Nanobody substitutions against an IS4-like transposase domain

The nanobody covered a surface of the target made of β-strands, their adjoining loops and a neighbouring helix, where hydrophobic patches lie among acidic side chains. The target was a transposase IS4-like domain-containing protein from Actinomycetes.

Target sequence: MLVIADRGFYRFRLWADAAATGADLLFRMSAGPELPVVEPLPDGSYLSFLLDPRVRGRRSNQKHRGSAVLEEPSGPTVRVIEYEVTNRDGSGDLFCLITTILDPTDAAAAELADAYNQRWGATRSRTGLSS

Starting nanobody: QVQLQESGGGLVQAGGSLRLSCAASGSTLSNYTVGWYRQAPGKQRELVAVIALRGTYYADSVKGRFTISRDNAKNTVYLQMDSLRPEDTAVYYCNAIKITYEQLEYWGQGTQVTVSS

Predicted starting complex, target first:
Amino acid sequence: MLVIADRGFYRFRLWADAAATGADLLFRMSAGPELPVVEPLPDGSYLSFLLDPRVRGRRSNQKHRGSAVLEEPSGPTVRVIEYEVTNRDGSGDLFCLITTILDPTDAAAAELADAYNQRWGATRSRTGLSS
Amino acid sequence: QVQLQESGGGLVQAGGSLRLSCAASGSTLSNYTVGWYRQAPGKQRELVAVIALRGTYYADSVKGRFTISRDNAKNTVYLQMDSLRPEDTAVYYCNAIKITYEQLEYWGQGTQVTVSS
């Protein structure tokens, strides 16, 4: 069962709760958030993690207090898929997906990109259907 | 077809610096994930560094000494190598991967880096 969500639906709590049900997730991330590359994968995707806001908050307090030891940033492991959809004029739109499907042999990055695009019609012409 | 050309290799004394370049022709690198790999004689090829759209990766053996960067205006990815050691001696290869409806993957021919003691 694959739960696919468009840009803007991502919340750390939502992700964590949905993943805990055992569902496979595929969310589009909005532009901007850094996703550290923990491990590059052979298909061009990579492993990363979602910084837990409680960890982020504790780290912020440790810095403010001048603590000698900072907690390492952590959170749930995700696989990141960065891909391009080519428009008719040859330009490309960039997408960033995060997923719980961590092993590329279970689903290749291109297959997940295609599944996302089919769900939200990202492969449809920018001019719509030909008249 | 994308073609990748590495340059900037050569002979350098330990503690020195080199900057490798991976220049692309036939397409822009701006939407590619670009990596540097190296292979020393008799050893397996190993990943050195990666620049993706949202982050970078460095192998533990090069963290703090090597920096990967991208210049989209020159269609080039760089590997700045500082504090070079004899164990960094290898052929360095550039790799570029882009995901569309399929994976597109290209490799350069390699550039030799030799670090003398």
């Amino acid at each position: 069962m694959l739960v696919i969500a468009d840009r803007g639906f991502y919340r750390f709590r939502l992700w964590a709760d949905a993943a805990a049900t055992g569902a496979d997730l595929l969310f589009r991330m909005s532009a901007g958030p850094e996703l550290p590359v923990v491990e590059p994968l052979p298909d061009g995707s990579y492993l990363s993690f979602l910084l837990d806001p409680r960890v982020r908050g504790r780290r912020s307090n440790q810095k403010h207090r001048g603590s000698a030891v900072l907690e390492e940033p952590s959170g749930p492991t995700v696989r990141v898929i960065e891909y391009e959809v080519t428009n008719r004029d040859g330009s490309g739109d960039l997408f960033c997906l995060i997923t719980t499907i961590l092993d590329p042999t279970d689903a290749a990055a291109a297959e997940l990109a295609d599944a996302y695009n089919q769900r939200w019609g990202a492969t449809r012409s920018r001019t719509g259907l030909s008249s | 077809q994308v073609q990748l050309q590495e340059s900037g290799g050569g002979l350098v004394q330990a503690g020195g610096s080199l900057r490798l370049s991976c220049a692309a022709s036939g397409s822009t690198l701006s939407n590619y994930t670009v990596g540097w790999y190296r292979q020393a004689p008799g050893k397996q090829r190993e990943l050195v560094a990666v620049i993706a759209l949202r982050g970078t990766y460095y192998a533990d053996s090069v963290k703090g000494r090597f920096t990967i960067s991208r210049d989209n205006a020159k269609n080039t990815v760089y590997l700045q190598m500082d504090s070079l050691r004899p164990e960094d001696t290898a052929v360095y290869y550039c790799n570029a991967i882009k995901i569309t409806y399929e994976q597109l993957e290209y490799w350069g021919q390699g550039t030799q880096v030799t670090v003398s003691s």

Residues are numbered sequentially along each chain, not by an antibody convention. All structures and effects on binding described here were computed, not measured.

At the start, the binder's Leu47, Val50 and Tyr57 gathered around target Pro40. Arg54 in CDR2 reached the target loop containing Ser30 and Pro33, while Ile99 in CDR3 paired its backbone with that of target Glu84.

1. Gly55→Glu + Tyr57→His + Gln103→Asp ranked far worse than the starting design. No reliable binding pose emerged. Tyr57 had lain against target Val37, Val38 and Pro40, and Gln103 against target Asp43. A carboxylate placed beside Asp43 could be repelled, though the other substitutions may have contributed.

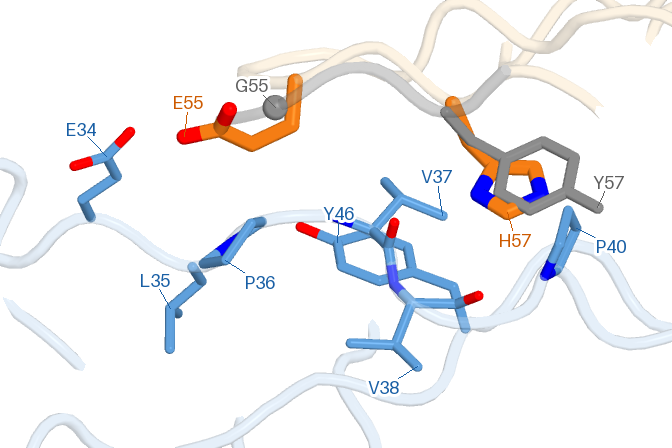
Tyr57→His and Gly55→Glu near target Leu35, Val37, Val38 and Pro40, with old side chains in gray, new ones in orange and target residues in blue. Only one of the repeated predictions is pictured each time, with dashes for its possible hydrogen bonds; the text counts only contacts that most of the models share.

2. Thr33→Ile + Thr56→Ser + Tyr101→Asp was predicted to be harmless, with no real gain. The binder's positions 33, 56 and 101 only grazed target Glu82, Val37 and Ala110, respectively, before and after, and Ile33 also brushed Gly44. There was apparently little to lose, and the starting design was kept.

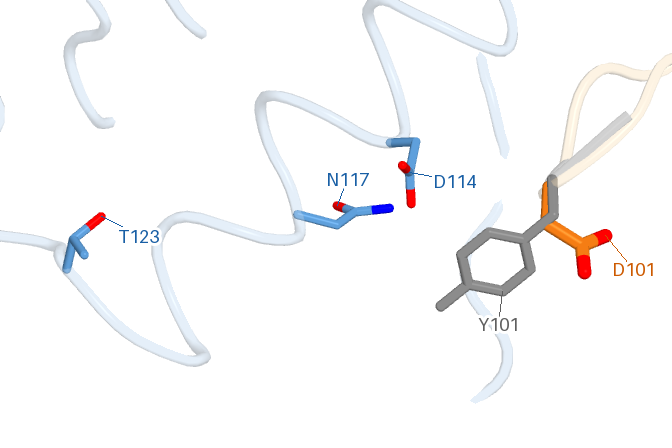
Tyr101→Asp with target Asp114, Asn117 and Thr123.

3. Thr33→Leu + Ala52→Asp + Gln103→Ile was expected to reduce affinity sharply. The complex could not be modelled with confidence. Ala52 in CDR2 had rested on target Tyr46, close to Glu82, so an aspartate there may have been both crowded and repelled.

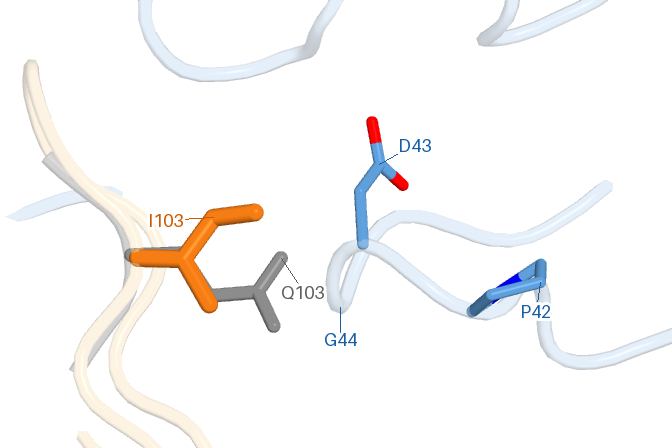
Gln103→Ile, overlaid on the earlier design's pose, with target Pro42, Asp43 and Gly44.

4. Asn31→Thr + Thr33→Arg + Leu53→Arg was predicted to strengthen binding and became the best design so far. In CDR1, Arg33 hydrogen-bonded to the backbone of target Leu41 and Ser45 and lay against Gly44, which threonine had not reached. Arg53 kept the leucine's packing on target Glu82 and Leu94 but lost its backbone hydrogen bond, and Thr31 gave up the asparagine's hydrogen bond to target Glu84. The binder's Arg54 also gained contact with target Ala31. Longer, positive side chains plausibly suited this acidic surface, although no single substitution can be credited.

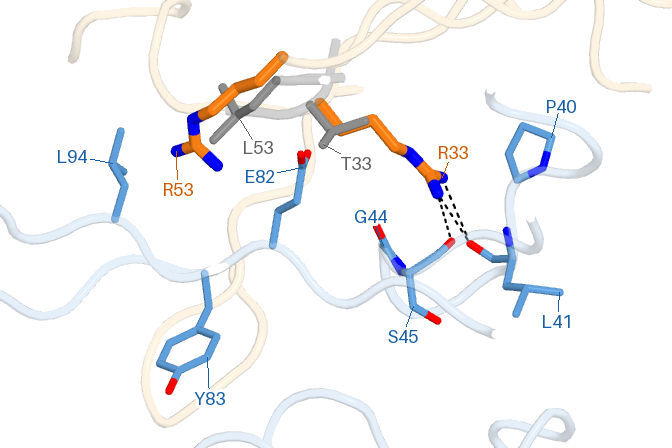
Leu53→Arg and Thr33→Arg with target Leu41, Gly44, Ser45, Glu82 and Leu94.

5. Gly55→Val + Tyr57→Thr + Gln103→Lys ranked far below the best design so far. It yielded no trustworthy pose, even though lysine might have complemented target Asp43. Threonine probably covered less of target Val37, Val38 and Pro40 than tyrosine had, and branched valine may have strained CDR2 where glycine allowed it to turn.

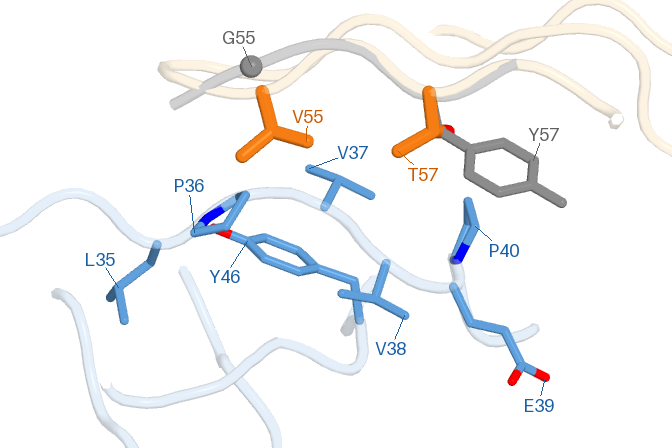
Tyr57→Thr and Gly55→Val, overlaid on the earlier design's pose, with target Val37, Val38 and Pro40.

6. Arg33→His + Ile99→Val + Gln103→Met was predicted to weaken binding. His33 exchanged the arginine's backbone partners for hydrogen bonds to target Gly44 and Glu82 and packing on Tyr46. Val99, one carbon shorter, kept the backbone pairing with target Glu84 but no longer reached Ala110, and Met103 still lay on target Asp43. Looser packing at 99 or the lost charge at 33 may have been the cost.

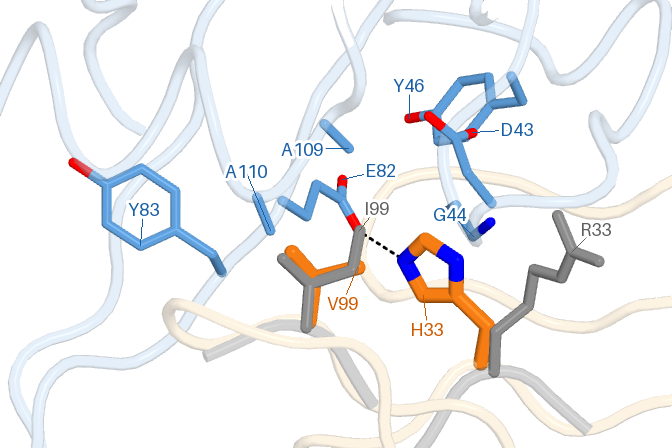
Ile99→Val and Arg33→His with target Gly44, Tyr46, Glu82, Tyr83 and Ala110.

7. Val50→Leu + Ala52→His + Ile99→Tyr was expected to diminish binding greatly. No convincing complex was obtained. Each substitution enlarged a side chain facing the target: Val50 had sat on Pro40, Ala52 near Glu82, and Ile99 among Gly44, Tyr83, Ala109 and Ala110. Overcrowding is a reasonable guess.

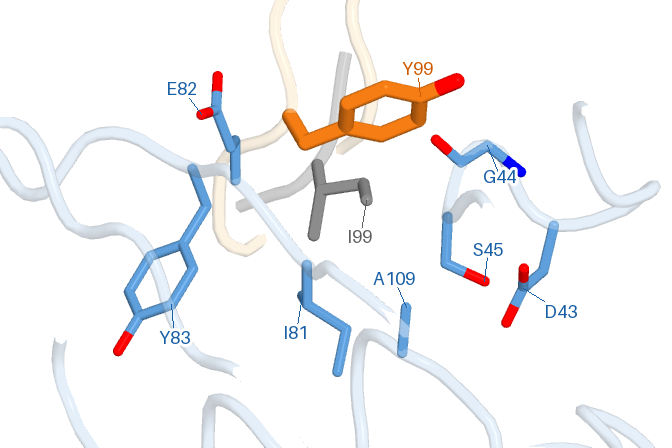
Ile99→Tyr with target Gly44, Ile81, Tyr83 and Ala109.

8. Thr56→Ser + Tyr57→His + Tyr101→Leu left predicted binding essentially unchanged and was not carried forward. His57 still covered target Val37 and Pro40 and hydrogen-bonded to the Val38 backbone, while Ser56 remained peripheral. Tyr101, by now settled against target Val85, Asp114 and Asn117, gave way to a leucine that packed on Ala113, Asp114 and Asn117 without the hydrogen bond to Asn117. Histidine at 57 was thus tolerable, suggesting that variant 1 suffered from its acidic substitutions.

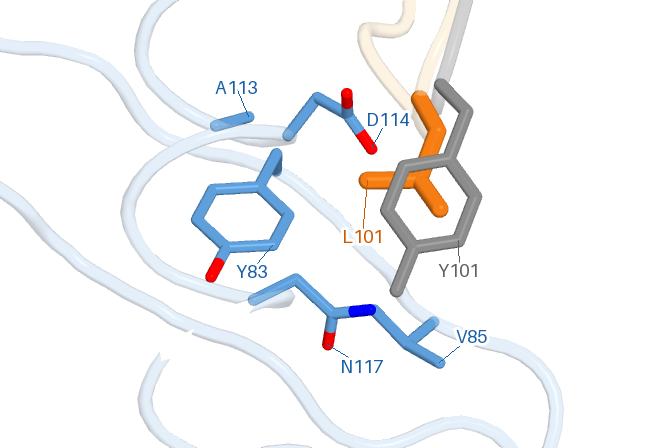
Tyr101→Leu with target Val85, Ala113, Asp114 and Asn117.

9. Tyr32→Trp was expected to enhance affinity, and this variant became the best design so far. Neither ring at this CDR1 position made lasting contact with the target, but the binder's Arg53 gained a salt bridge to target Glu82. The effect was presumably indirect, perhaps through the larger ring bracing the binding loops.

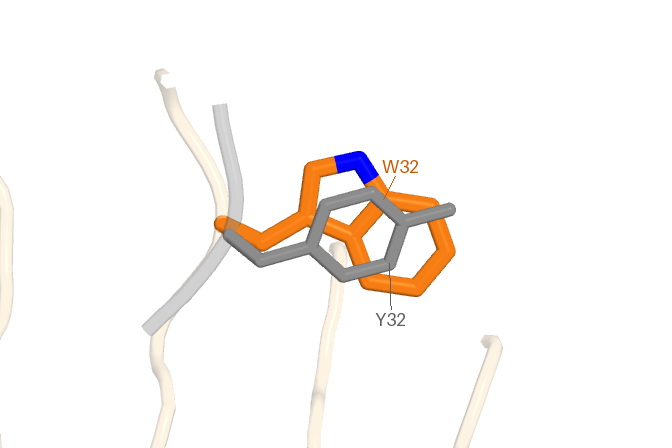
Tyr32→Trp, with no target residue close enough to be drawn.

10. Arg33→Phe + Ile99→Leu + Leu104→Tyr ranked better and took over as the best design so far. Phe33 traded the arginine's hydrogen bonds for packing on target Pro40, Gly44 and Tyr46, a patch chemically suited to an aromatic ring. Leu99 left target Gly44 but kept Tyr83, Ala109 and the pairing with Glu84. Position 104 stayed clear of the target. The binder's Arg54 gained a hydrogen bond to the target Ala31 backbone, while Lys98 lost its salt bridge to target Glu84. The new aromatic packing may have outweighed the polar losses, but it was not tested alone.

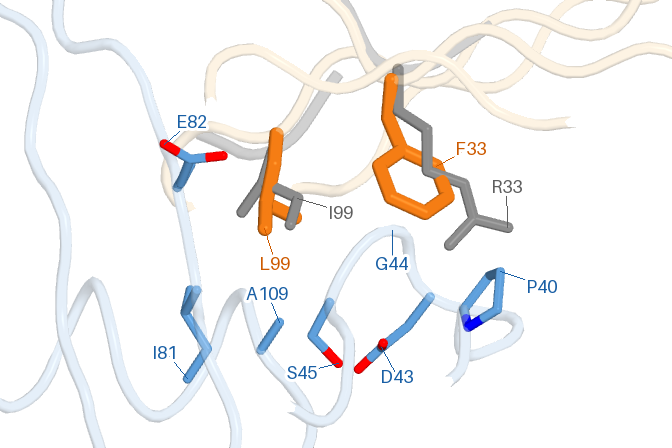
Ile99→Leu and Arg33→Phe with target Pro40, Gly44, Glu82 and Ala109.

11. Arg54→Tyr + Tyr57→Asn + Ile97→Val was predicted to be very harmful. The binder no longer had a dependable pose. Arg54 had hydrogen-bonded to the backbone of target Ser30, Ala31 and Pro33 and formed a salt bridge with Glu82, a combination tyrosine cannot supply. The other substitutions shortened side chains that had covered target Val37 to Pro40, and Asp43 and Gly44.

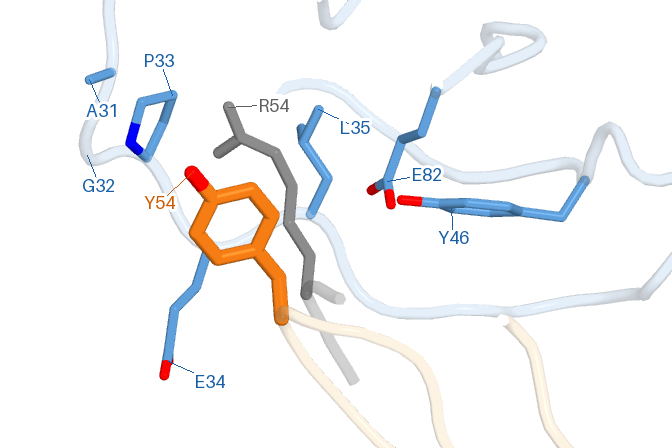
Arg54→Tyr with target Ala31, Pro33, Leu35 and Glu82.

12. Gly55→Ser + Tyr57→Arg + Tyr101→Leu ranked much worse. Ser55 added hydrogen bonds to the backbone of target Leu35 and Val37, and Arg57 to that of Val38. However, position 57 lost target Glu39 and Pro40, and the binder's Arg54 came off target Leu35. Leu101 touched only target Ala113 and Asn117. Since that leucine had been tolerated in variant 8, the CDR2 substitutions were the likelier cause, their hydrogen bonds apparently failing to repay the lost packing.

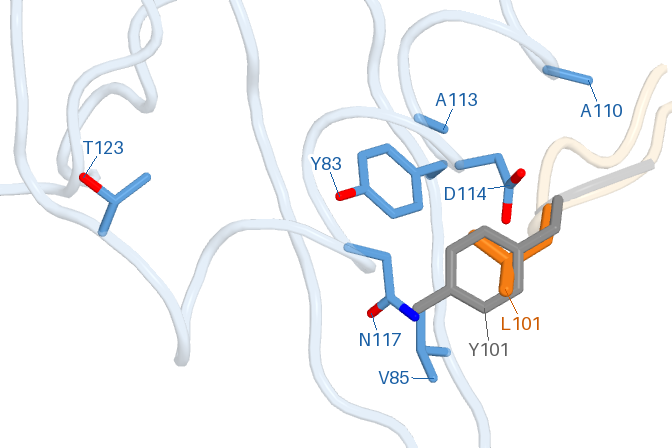
Tyr101→Leu with target Val85, Ala113, Asp114 and Asn117.

13. Phe33→Gln + Leu99→Asp + Gln103→Ile was predicted to weaken binding severely. Gln33 merely skimmed the target patch that phenylalanine had covered. Asp99 lost target Ala109 and the backbone-to-backbone pairing with Glu84, though it still hydrogen-bonded to that backbone, and Ile103 stayed on target Asp43. CDR2 gained some hydrogen bonds, but the binder's Val50 left target Pro40. Polar groups probably fitted poorly in these two hydrophobic sites.

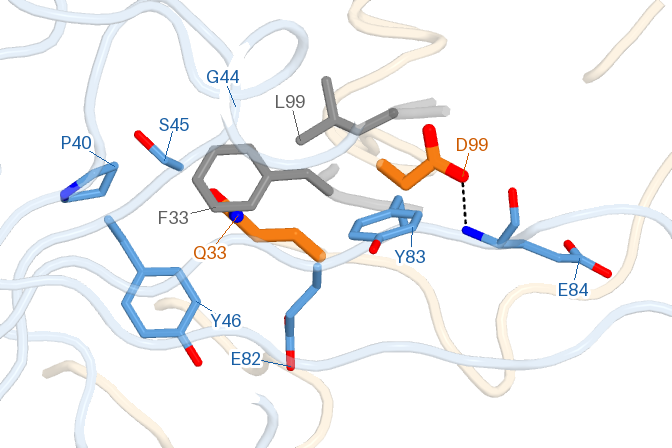
Leu99→Asp and Phe33→Gln with target Pro40, Tyr46, Tyr83 and Glu84.

14. Tyr57→Phe + Ile97→Tyr + Tyr101→Asp was expected to reduce affinity greatly. The binder's placement became uncertain. Phe57 lacked only a hydroxyl, but Tyr97 may have been too bulky against target Asp43 and Gly44. Asp101 had been harmless in variant 2, when that position was barely engaged; here it replaced a well-packed ring and put negative charge by target Asp114.

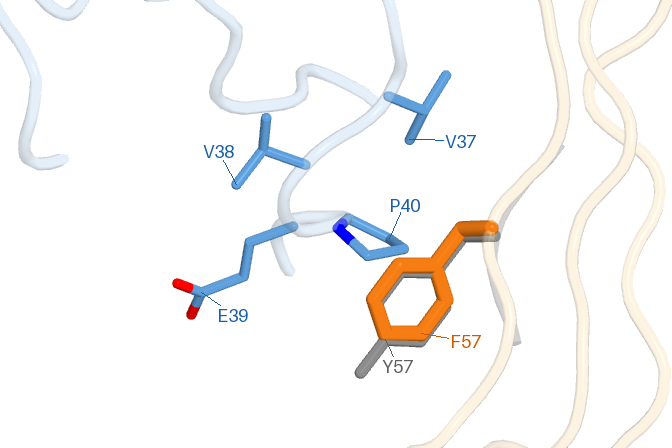
Tyr57→Phe with target Val37, Val38, Glu39 and Pro40.

15. Tyr57→Asp + Lys98→Leu + Tyr101→Phe ranked worse. Asp57 held target Val37 and Pro40 but lost Val38 and Glu39. Phe101 kept the tyrosine's packing and added target Tyr83, but could not hydrogen-bond to Asn117. Leu98 packed on target Glu84, which the lysine by then scarcely touched. The added CDR3 packing apparently did not offset the smaller, acidic residue at 57 or the missing hydroxyl at 101.

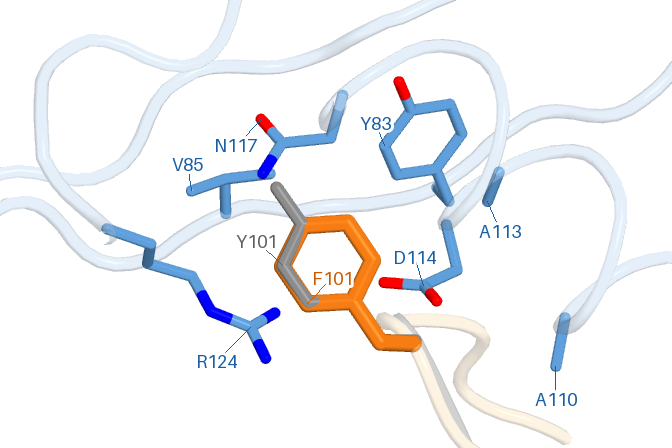
Tyr101→Phe with target Tyr83, Val85, Asp114 and Asn117.

16. Thr56→Leu + Thr100→Tyr + Glu102→Val was predicted to diminish binding substantially. Positions 56 and 102 remained only lightly in touch with target Val37 and Ala110, and Tyr100 packed on target Glu84, which threonine had only grazed. The contacts do not explain so large a drop.

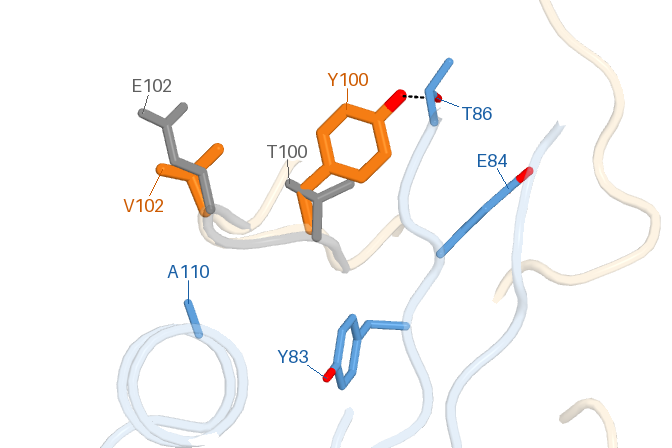
Thr100→Tyr and Glu102→Val with target Tyr83, Glu84 and Ala110.

17. Gly55→Ala + Tyr57→Ile + Tyr101→Ser ranked far worse. No credible pose was found. Both tyrosine rings were gone, one from the target's Val37 to Pro40 stretch and one from its helix around Asp114. Even alanine may have restricted the CDR2 backbone at 55, though these effects cannot be separated.

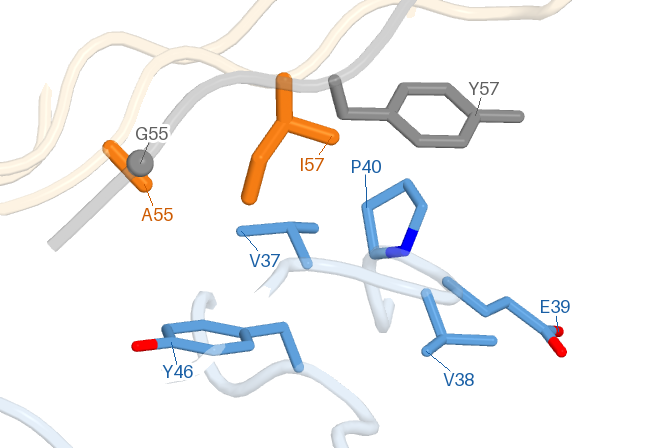
Tyr57→Ile and Gly55→Ala with target Val37, Val38, Pro40 and Tyr46.

18. Val50→Met was predicted to be strongly harmful. Methionine still packed on target Pro40, and the binder's Arg53 regained a backbone hydrogen bond to target Glu82, but Ile97 lost contact with target Asp43. These shifts were modest for such a decline; the longer side chain may have disturbed the fit around Pro40.

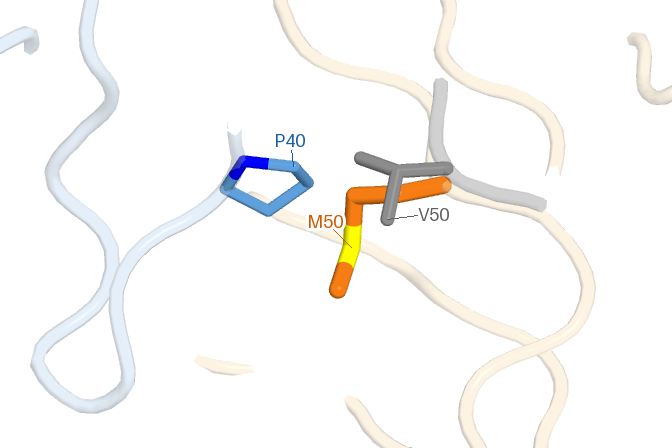
Val50→Met with target Pro40.

The best design overall was variant 10, which ranked far better than the start and had a confidently predicted interface. It carried Asn31→Thr + Tyr32→Trp + Thr33→Phe + Leu53→Arg + Ile99→Leu + Leu104→Tyr.

Final nanobody: QVQLQESGGGLVQAGGSLRLSCAASGSTLSTWFVGWYRQAPGKQRELVAVIARRGTYYADSVKGRFTISRDNAKNTVYLQMDSLRPEDTAVYYCNAIKLTYEQYEYWGQGTQVTVSS

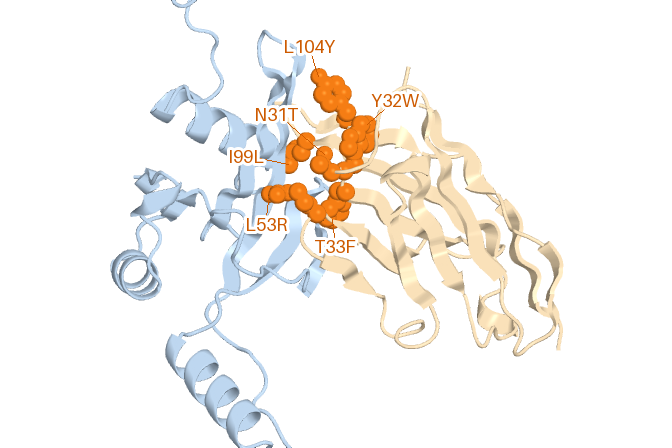
The final complex, with the target in pale blue, the binder in pale orange and side chains that differ from the start as orange spheres.

For this target, the predictions favor close hydrophobic packing around its Pro40, supplied by the binder's Phe33, Leu47, compact Val50 and a ring at 57. They favor arginines at binder positions 53 and 54 to pair with target Glu82, with Arg54 also gripping the backbone of the Ser30 to Pro33 loop. In CDR3, the preferred arrangement has Ile97 on target Asp43 and Gly44, leucine or isoleucine at 99 with its backbone paired to target Glu84, and Tyr101 against the helix at Asp114 and Asn117. Behind the interface, tryptophan is favored at binder position 32.

The clearest thing to avoid is methionine at binder position 50. Replacing Ala52, Gly55 or Gln103, removing the ring at 57, and putting acidic residues against the target's carboxylates also went with poorer predicted binding, though always alongside other substitutions. Extra hydrogen bonds did not rescue variants that gave up packing around target Pro40.